Side-chain swaps in an antibody Fv against a colicin/pyocin immunity protein

The target is a colicin/pyocin immunity protein from Alphaproteobacteria, or possibly one domain of it: MTLDELKEALRAILAIEEQGEIDWCSVEAMCHHVIEELAPKSEPEYPHDMVYRFLDDPDVRQKDTRYADRQRKRLRAWLS

The starting binder is an antibody Fv: VH: EVTLKESGPALVKPTQTLTLTCTFSGFKRGFRHSKKGWIRQPPGKALEWLANIWFKMKVNYNPSLKNRLTISKDTSKNQVVLTMTNMDPVDTATYYCARSITFSGWVWGQGTMVTVSS VL: DIQMTQSPSSLSASVGDRVTITCLASEDLLVLDAWYQQKPGKAPKLLIYAGEFVESGVPSRFSGSGSGTDYTLTISSLQPEDFATYYCQQTWKTVPTFGGGTKVEIK

Predicted structure:
Amino acid sequence: MTLDELKEALRAILAIEEQGEIDWCSVEAMCHHVIEELAPKSEPEYPHDMVYRFLDDPDVRQKDTRYADRQRKRLRAWLS
Amino acid sequence: EVTLKESGPALVKPTQTLTLTCTFSGFKRGFRHSKKGWIRQPPGKALEWLANIWFKMKVNYNPSLKNRLTISKDTSKNQVVLTMTNMDPVDTATYYCARSITFSGWVWGQGTMVTVSS
Amino acid sequence: DIQMTQSPSSLSASVGDRVTITCLASEDLLVLDAWYQQKPGKAPKLLIYAGEFVESGVPSRFSGSGSGTDYTLTISSLQPEDFATYYCQQTWKTVPTFGGGTKVEIK
């Protein structure tokens, strides 16, 4: 997965999470797909700690809206 | 709800190899992608991280124990296996398996006491 | 490697007291990953994740705060069931490091 592909995938996930009623099944599936496509030894220049936390935590974002807002805010700032 | 069960020998002789298995059960789809790890605690002492394994077989070891440890994952059995070579009485501890529930937070098994003595 | 220095190593307190436990990191952290409670003979239990977020089922008297190198767990009004050992944890690039622990004892 290239850096541009990663950013597009993250923007697509954020777009779903901006909807009034969030399709969490789709969010989880998209997050898991991105994790599987990330190379374990090839690390493009991205804030990997923030990105991995976002991709690993969709179930926590569903339960804790403050945590979700904080993760989304950080991710949007990087993607802008 | 996911549960964790450690299994393996309670008594090991010095120089032997310890093999511990952690079995995860539950219906959630977190096993494949969550981090799994092993931590030990000698009696009355602090927690010591040993190893973790994450997606696509990404593995990390405690540097001071690196040459003695192997962690592996069997997704078909929902199991994680820790092997630790050349056991010594100072390795006597409770050994915990754990899984991430968030990137930063872990849920722990009940632990298994391993005694290393002649 | 990031070292975590936890203080105090032990403290004595009465039911109803406000208790403060500190972890100092050897380098600036993005966030302190966790606080755990451990009772004798039991596994650690997650209290606080990602610095300030309280785990499900954890009483509201527990709170986490801090930034940079300085992080604090606060118990606003100590209860009988809170006498335990508390650990902080950070994880940098998936390598966890624990504090040495703080034992909270009844006065």
């Amino acid at each position: 997965m290239t850096l541009d592909e990663l950013k597009e995938a993250l923007r697509a996930i954020l777009a779903i999470e901006e909807q009034g009623e969030i399709d969490w099944c789709s969010v989880e599936a998209m997050c898991h797909h991105v994790i599987e496509e990330l190379a374990p030894k090839s690390e493009p220049e991205y804030p990997h700690d923030m990105v991995y936390r976002f991709l690993d935590d969709p179930d926590v974002r569903q339960k804790d809206t403050r945590y979700a807002d904080r993760q989304r805010k950080r991710l949007r700032a990087w993607l802008s | 709800e996911v549960t964790l069960k450690e299994s393996g020998p309670a008594l090991v002789k010095p120089t032997q190899t310890l093999t511990l298995t952690c079995t995860f059960s539950g219906f959630k789809r977190g096993f494949r992608h969550s981090k799994k790890g092993w931590i030990r605690q000698p009696p009355g002492k602090a927690l010591e991280w040993l190893a973790n394994i994450w997606f696509k077989m990404k593995v990390n070891y405690n540097p001071s124990l690196k040459n003695r440890l192997t962690i592996s994952k069997d997704t078909s059995k929902n199991q994680v296996v820790l092997t630790m070579t050349n056991m010594d009485p100072v390795d006597t501890a409770t050994y915990y398996c754990a899984r991430s529930i968030t990137f930063s937070g872990w849920v722990w098994g009940q632990g298994t006491m391993v005694t290393v003595s002649s | 490697d990031i070292q975590m220095t936890q203080s105090p190593s032990s403290l004595s307190a009465s039911v109803g007291d406000r208790v403060t436990i500190t972890c100092l990191a050897s380098e600036d952290l993005l966030v302190l990953d966790a606080w755990y409670q451990q009772k004798p003979g039991k596994a650690p239990k997650l209290l606080i994740y990602a610095g300030e977020f309280v785990e499900s089922g954890v009483p509201s008297r527990f709170s986490g705060s801090g930034s940079g190198t300085d992080y604090t767990l606060t118990i606003s009004s100590l209860q009988p069931e809170d006498f335990a050992t508390y650990y902080c944890q950070q994880t940098w690039k998936t390598v966890p490091t624990f504090g040495g622990g703080t034992k909270v004892e009844i006065k």

Binder residues are labelled VH or VL and numbered sequentially along each chain, not by an antibody scheme. Residues without a chain label belong to the target. Every structure and binding change here comes from a model's prediction for that variant, and none is measured.

The site is mostly helical and rich in charge. At the start, VH CDR-H1 and CDR-H2 face target E28, H32, I35, E36 and Y52, while CDR-H3 lies over Y52, R53, D56, D57 and V60. VL meets D49, R53 and the stretch from V60 to R70. Each round makes one swap in the current lead, the best design up to that point.

Round 1. Swapping P to T at position 96 of VL leaves predicted affinity about the same, and the starting design remains the current lead. Neither side chain at this CDR-L3 position makes lasting contact with the target, which may be why trading a rigid ring for a small polar group matters little.

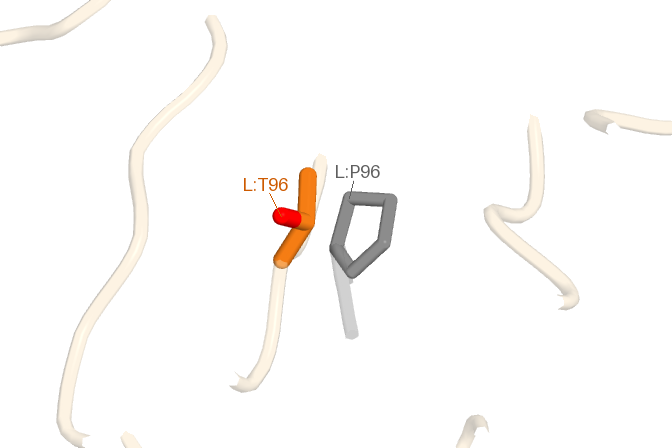
The P to T swap at VL 96, with the old side chain gray and the new one orange; target residues, blue in these close-ups, are too distant to appear here. Only one of the repeated predictions is pictured each time, with dashes for its possible hydrogen bonds; the description keeps to bonds found in a majority of the models.

Round 2. With F to M at position 55 of VH, the design is about as likely to bind, by the model, and the swap is dropped. In CDR-H2, the phenylalanine rests against target I35, and methionine keeps that contact while also reaching E36. A flexible nonpolar chain seems to serve as well as a ring here.

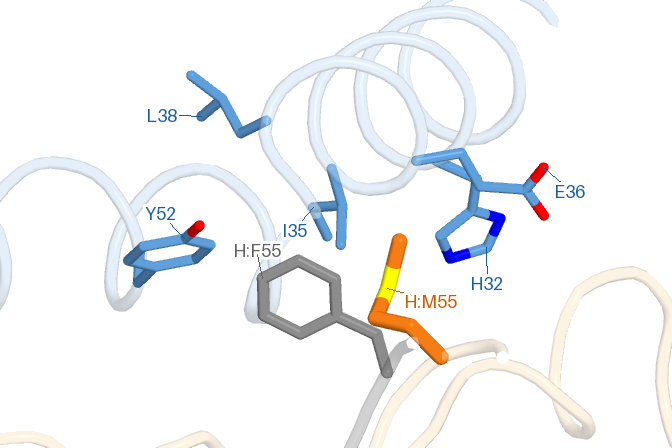
The F to M swap at VH 55, with target H32, I35, E36, L38 and Y52.

Round 3. Changing Y to R at position 49 of VL lowers predicted affinity, so tyrosine stays. This framework residue lies against target V60 and Y67 and hydrogen bonds to D64. The arginine variant cannot be placed reliably, so any explanation is tentative, but a flexible charged chain may be a poor substitute for a ring on that partly nonpolar surface.

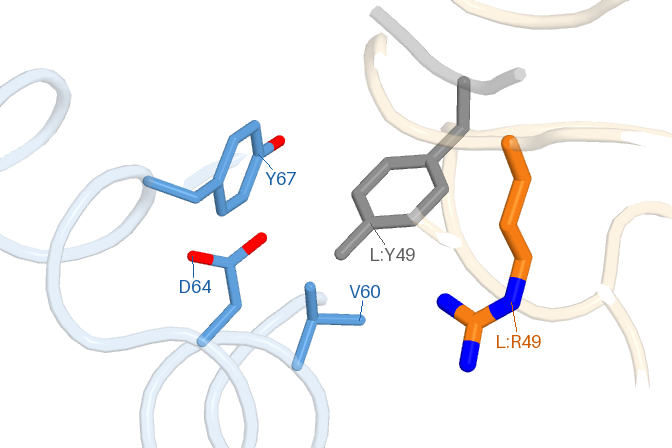
The Y to R swap at VL 49, with target V60, D64 and Y67.

Round 4. Changing T to L at position 94 of VL raises predicted affinity, and this variant becomes the current lead. Threonine, in CDR-L3, has no consistent target contact, and leucine only grazes D49. Elsewhere, VH K35 gains a salt bridge to D56 while VH R29 loses its bridge to E28. Leucine's own contact hardly explains the gain, which may come from a small resettling of the interface.

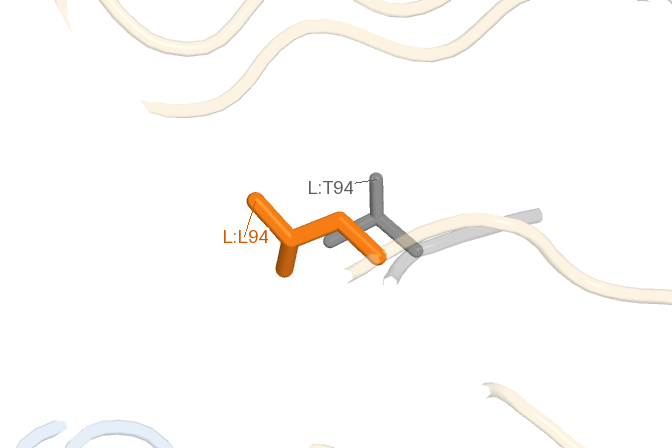
The T to L swap at VL 94, with no target residue near enough to draw.

Round 5. The swap of F to V at position 103 of VH is predicted to destabilize the complex and is set aside. The CDR-H3 phenylalanine sits against target Y52, R53 and D56, with a backbone hydrogen bond to D57. Valine no longer reaches Y52, and its backbone bonds to D56 instead. The VH K35 salt bridge to D56 also goes, as does a backbone hydrogen bond from VL T91 to R53. The large ring probably fills space that valine cannot.

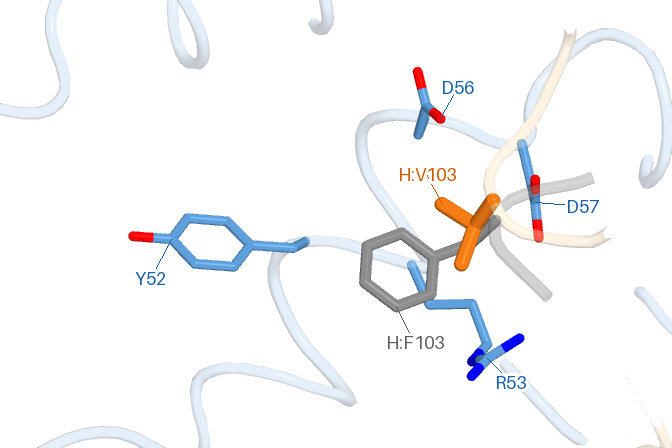
The F to V swap at VH 103, with target Y52, R53, D56 and D57.

Round 6. With T to G at position 102 of VH, the Fv is predicted to bind more tightly, and the swap is carried forward. Threonine leans on target V60, whereas glycine only brushes D56 and D57, and the VL T91 bond to R53 is lost. Added contact therefore does not explain the result. Removing the side chain may let CDR-H3 settle closer or adopt a more comfortable backbone shape.

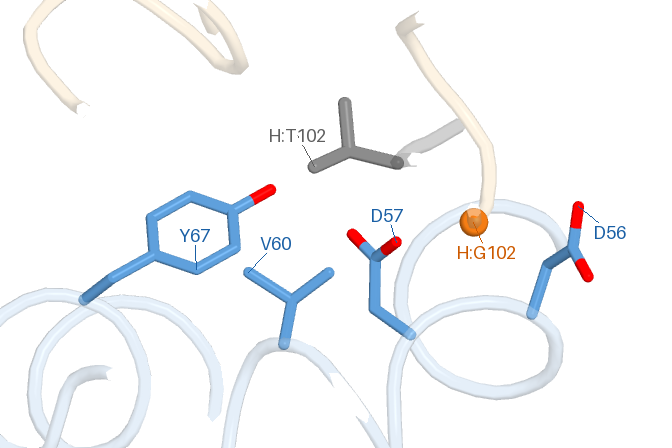
The T to G swap at VH 102, with target D56, D57, V60 and Y67.

Round 7. After L to F at position 32 of VL, predicted affinity falls sharply, and leucine is retained. This CDR-L1 leucine has no regular partner on the target, and the model finds no convincing arrangement for the variant. Contacts do not explain the loss, though the bulkier ring might distort the loop beside VL D33, which pairs with target R53.

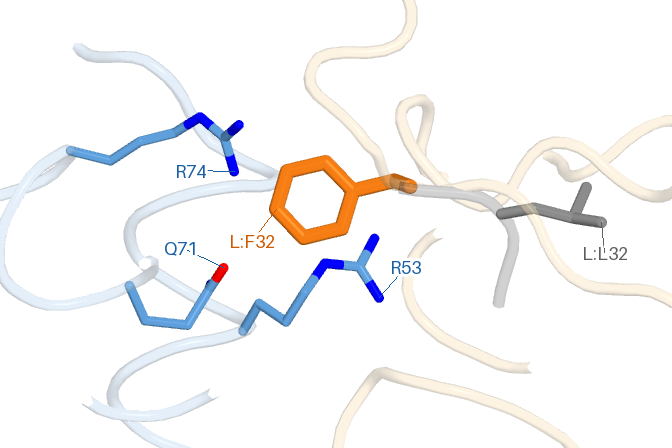
The L to F swap at VL 32, with target R53, Q71 and R74.

Round 8. Swapping G to L at position 102 of VH makes the design much less likely to bind, by the model, so glycine stays. Glycine lies just within reach of target D56 and D57, while the leucine complex is too uncertain to read. The result fits the idea that there is little room beside these aspartates.

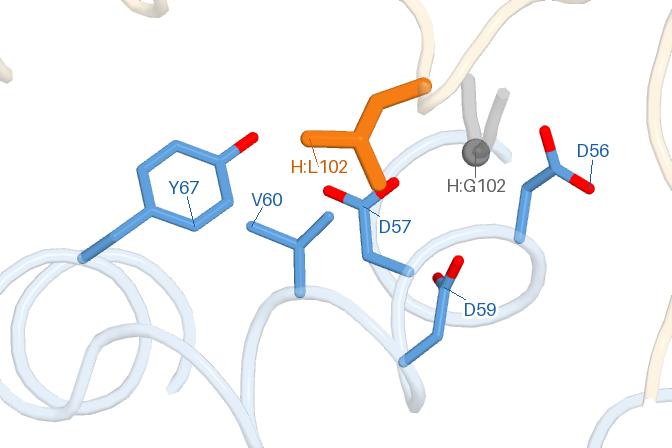
The G to L swap at VH 102, with target D56, D57, D59, V60 and Y67.

Round 9. The variant with L to Y at position 30 of VL is predicted to bind more weakly and is not kept. In the current lead, this CDR-L1 leucine nestles against target M50 and R74, and tyrosine touches the same residues. The contacts give no clear reason, although a rigid ring with a polar tip may fit there less well.

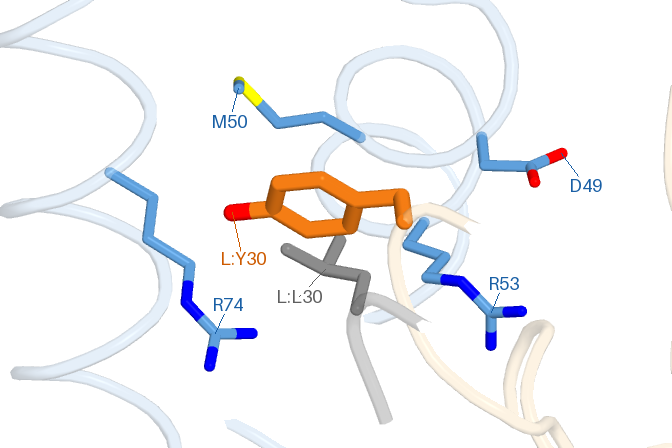
The L to Y swap at VL 30, with target D49, M50, R53 and R74.

Round 10. With H to P at position 33 of VH, predicted affinity holds roughly steady, and the current lead stands. Proline gives up the CDR-H1 histidine's contact with target H32. VH F55 also leaves E36, and VH K58 loses its packing against I35 and its hydrogen bond to the L38 backbone. New hydrogen bonds from VH S34 and VH W54 to D56 may offset these losses.

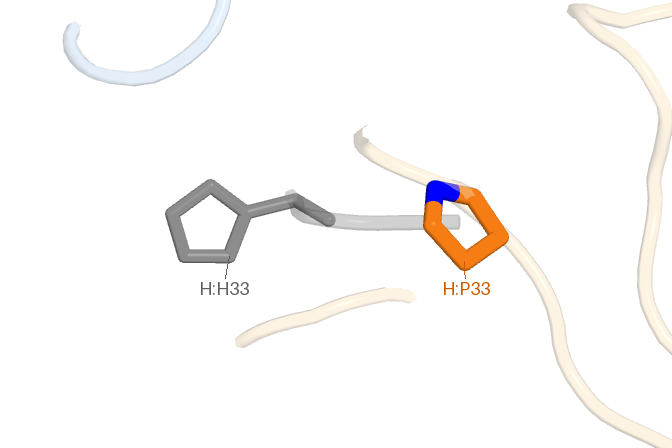
The H to P swap at VH 33, with the old binder laid onto the new pose and no target residue near enough to draw.

Round 11. Changing G to D at position 102 of VH is predicted to destabilize the complex greatly, and the swap is discarded. The Fv docks differently, with the aspartate against target Y67 and salt bridged to R70 instead of lying near D56 and D57. Repulsion from those acidic residues plausibly adds to the crowding suggested by threonine and leucine. A new salt bridge is not, by itself, evidence of a better design.

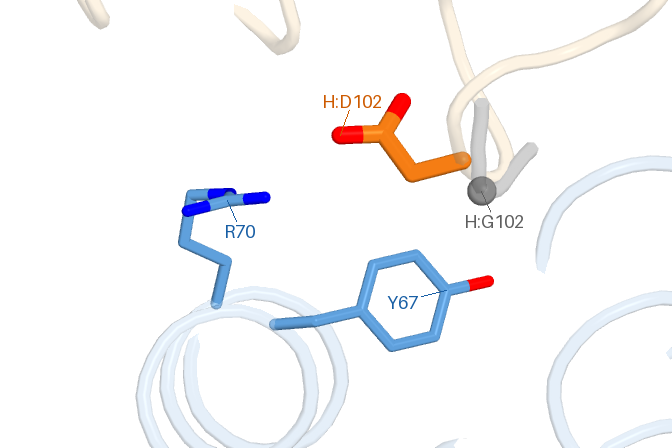
The G to D swap at VH 102, with the old binder laid onto the new pose beside target Y67 and R70.

Round 12. After W to V at position 54 of VH, predicted affinity falls steeply, so tryptophan remains. Its broad ring in CDR-H2 covers target I35, Y52 and D56, none of which valine holds. The binder shifts: VH F103 loses D56, VH K58 trades I35 and L38 for P40, and VH K56 meets E36. The tryptophan appears to anchor its neighbours as well as bury surface itself.

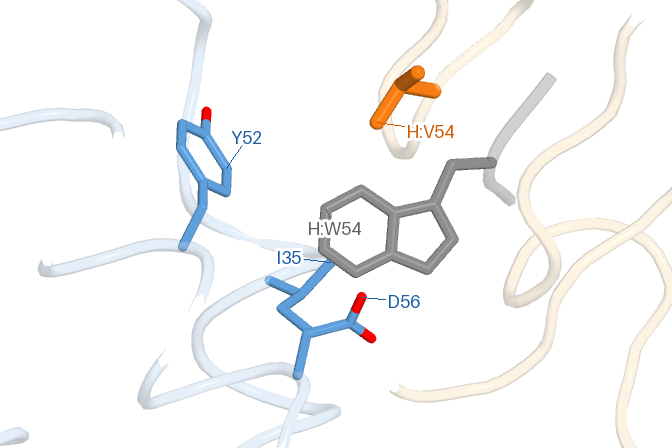
The W to V swap at VH 54, with target I35, Y52 and D56.

Round 13. With W to Y at position 54 of VH, the Fv is predicted to bind more weakly, and the current lead is unchanged. Tyrosine costs less than valine but also fails to hold I35, Y52 and D56. Packing between VH K58 and I35, and between VL V31 and R53, disappears too. Being aromatic is apparently not enough without tryptophan's size and shape.

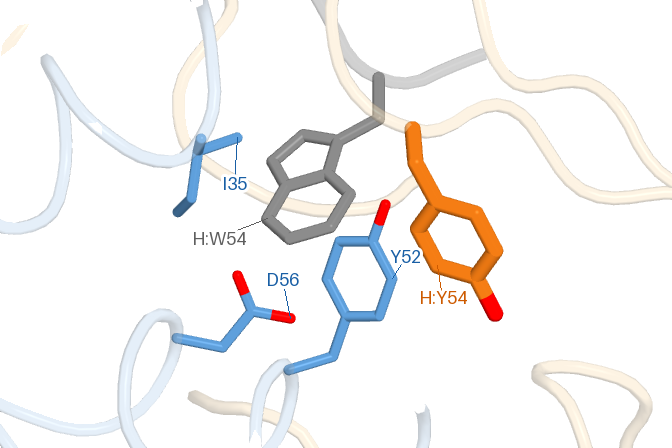
The W to Y swap at VH 54, with target I35, Y52 and D56.

Round 14. The swap of K to Y at position 58 of VH is predicted to stabilize the complex and joins the current lead. At this CDR-H2 position, both residues touch target I35 and hydrogen bond to the backbone of I35 and L38. Tyrosine also presses against P40 and Y52, and the VL T91 bond to R53 returns. The likely benefit is extra nonpolar contact without giving up the polar ones.

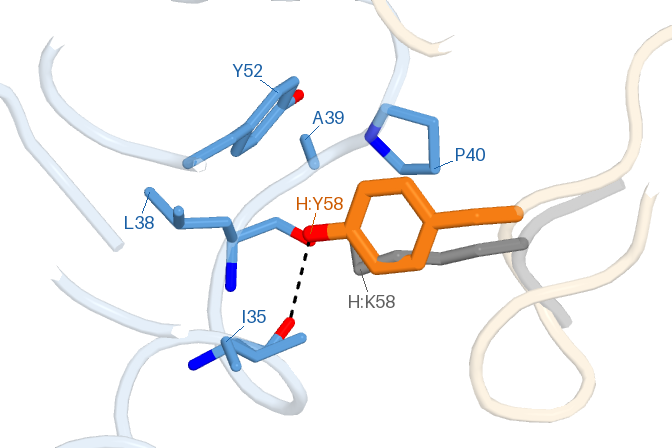
The K to Y swap at VH 58, with target I35, L38, A39, P40 and Y52.

Round 15. Swapping H to L at position 33 of VH makes binding far less likely, by the model, so histidine stays. Leucine keeps the contact with target H32 and adds E28 and P58, but VH Y58 loses Y52 and VL L30 loses a backbone hydrogen bond to R74. Since proline is tolerated in an earlier lead, the trouble may be leucine drawing the Fv out of alignment more than the absence of histidine.

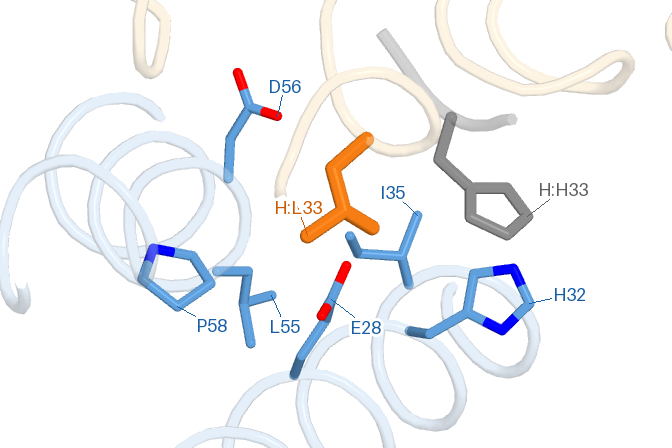
The H to L swap at VH 33, with target E28, H32, I35, L55, D56 and P58.

Round 16. The variant with I to N at position 101 of VH is predicted to bind much more weakly and is dropped. Neither residue engages the target consistently. VH H33 loses H32, but that contact also goes in round 10 with no net cost, so it explains little. The nonpolar isoleucine may support the shape of CDR-H3 from within the antibody.

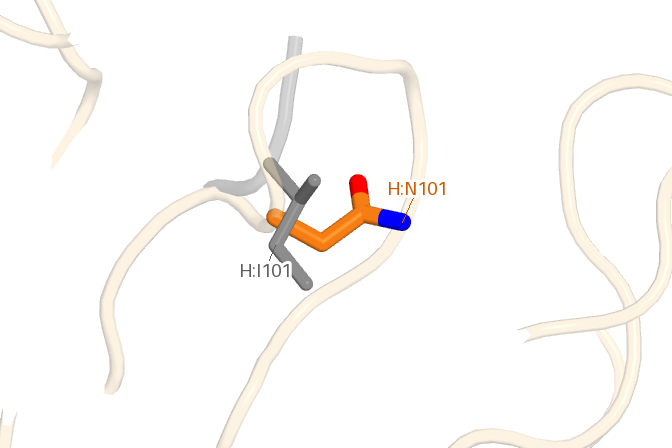
The I to N swap at VH 101, with the old binder laid onto the new pose and no target residue near enough to draw.

Round 17. Changing E to D at position 52 of VL has little effect on predicted affinity, and glutamate is kept. Either CDR-L2 side chain forms salt bridges with target R66 and R70, and with aspartate VL F53 also gains contact with R66. These flexible arginines seem able to meet a carboxylate at either length.

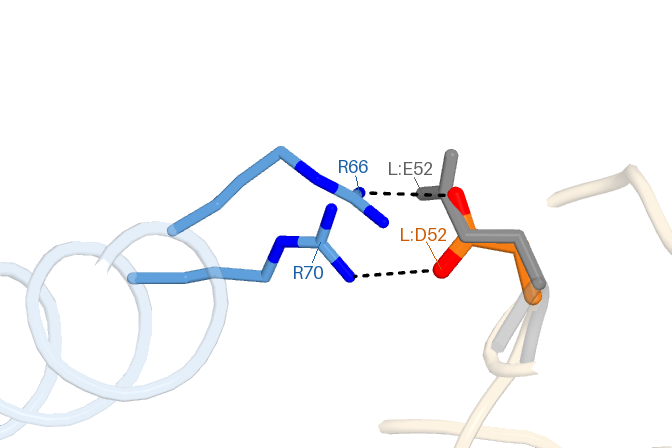
The E to D swap at VL 52, with target R66 and R70.

The best design overall is the lead from round 14, combining T to L at VL 94, T to G at VH 102 and K to Y at VH 58. It is predicted to bind far more tightly than the start, and its interface is modelled with moderate confidence.

Its sequence is: VH: EVTLKESGPALVKPTQTLTLTCTFSGFKRGFRHSKKGWIRQPPGKALEWLANIWFKMYVNYNPSLKNRLTISKDTSKNQVVLTMTNMDPVDTATYYCARSIGFSGWVWGQGTMVTVSS VL: DIQMTQSPSSLSASVGDRVTITCLASEDLLVLDAWYQQKPGKAPKLLIYAGEFVESGVPSRFSGSGSGTDYTLTISSLQPEDFATYYCQQTWKLVPTFGGGTKVEIK

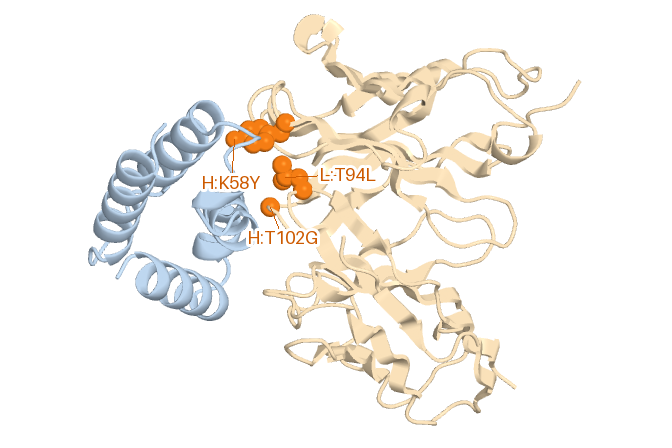
The whole final complex, with the target pale blue, the binder pale orange and the side chains that differ from the start as orange spheres.

Against this target, the predictions favor large aromatic side chains around I35, Y52 and D56: tryptophan at VH 54, phenylalanine at VH 103, and a tyrosine at VH 58 that also hydrogen bonds to the target backbone. They favor glycine at VH 102, tyrosine over arginine at VL 49, and leucine at VL 30 and VL 94, the latter resting against Y52 in the final complex. Complementary charges complete the modelled interface, with VH K35 at D56 and VL D33 at R53, both untested, and either acidic residue at VL 52 facing R66 and R70. VH 55 accepts phenylalanine or methionine.

The predictions disfavor bulk or negative charge at VH 102, smaller side chains at VH 54 and VH 103, and leucine at VH 33. They also favor keeping VH I101 and VL L32, where the swaps tried are very costly even though neither residue has a steady hold on the target.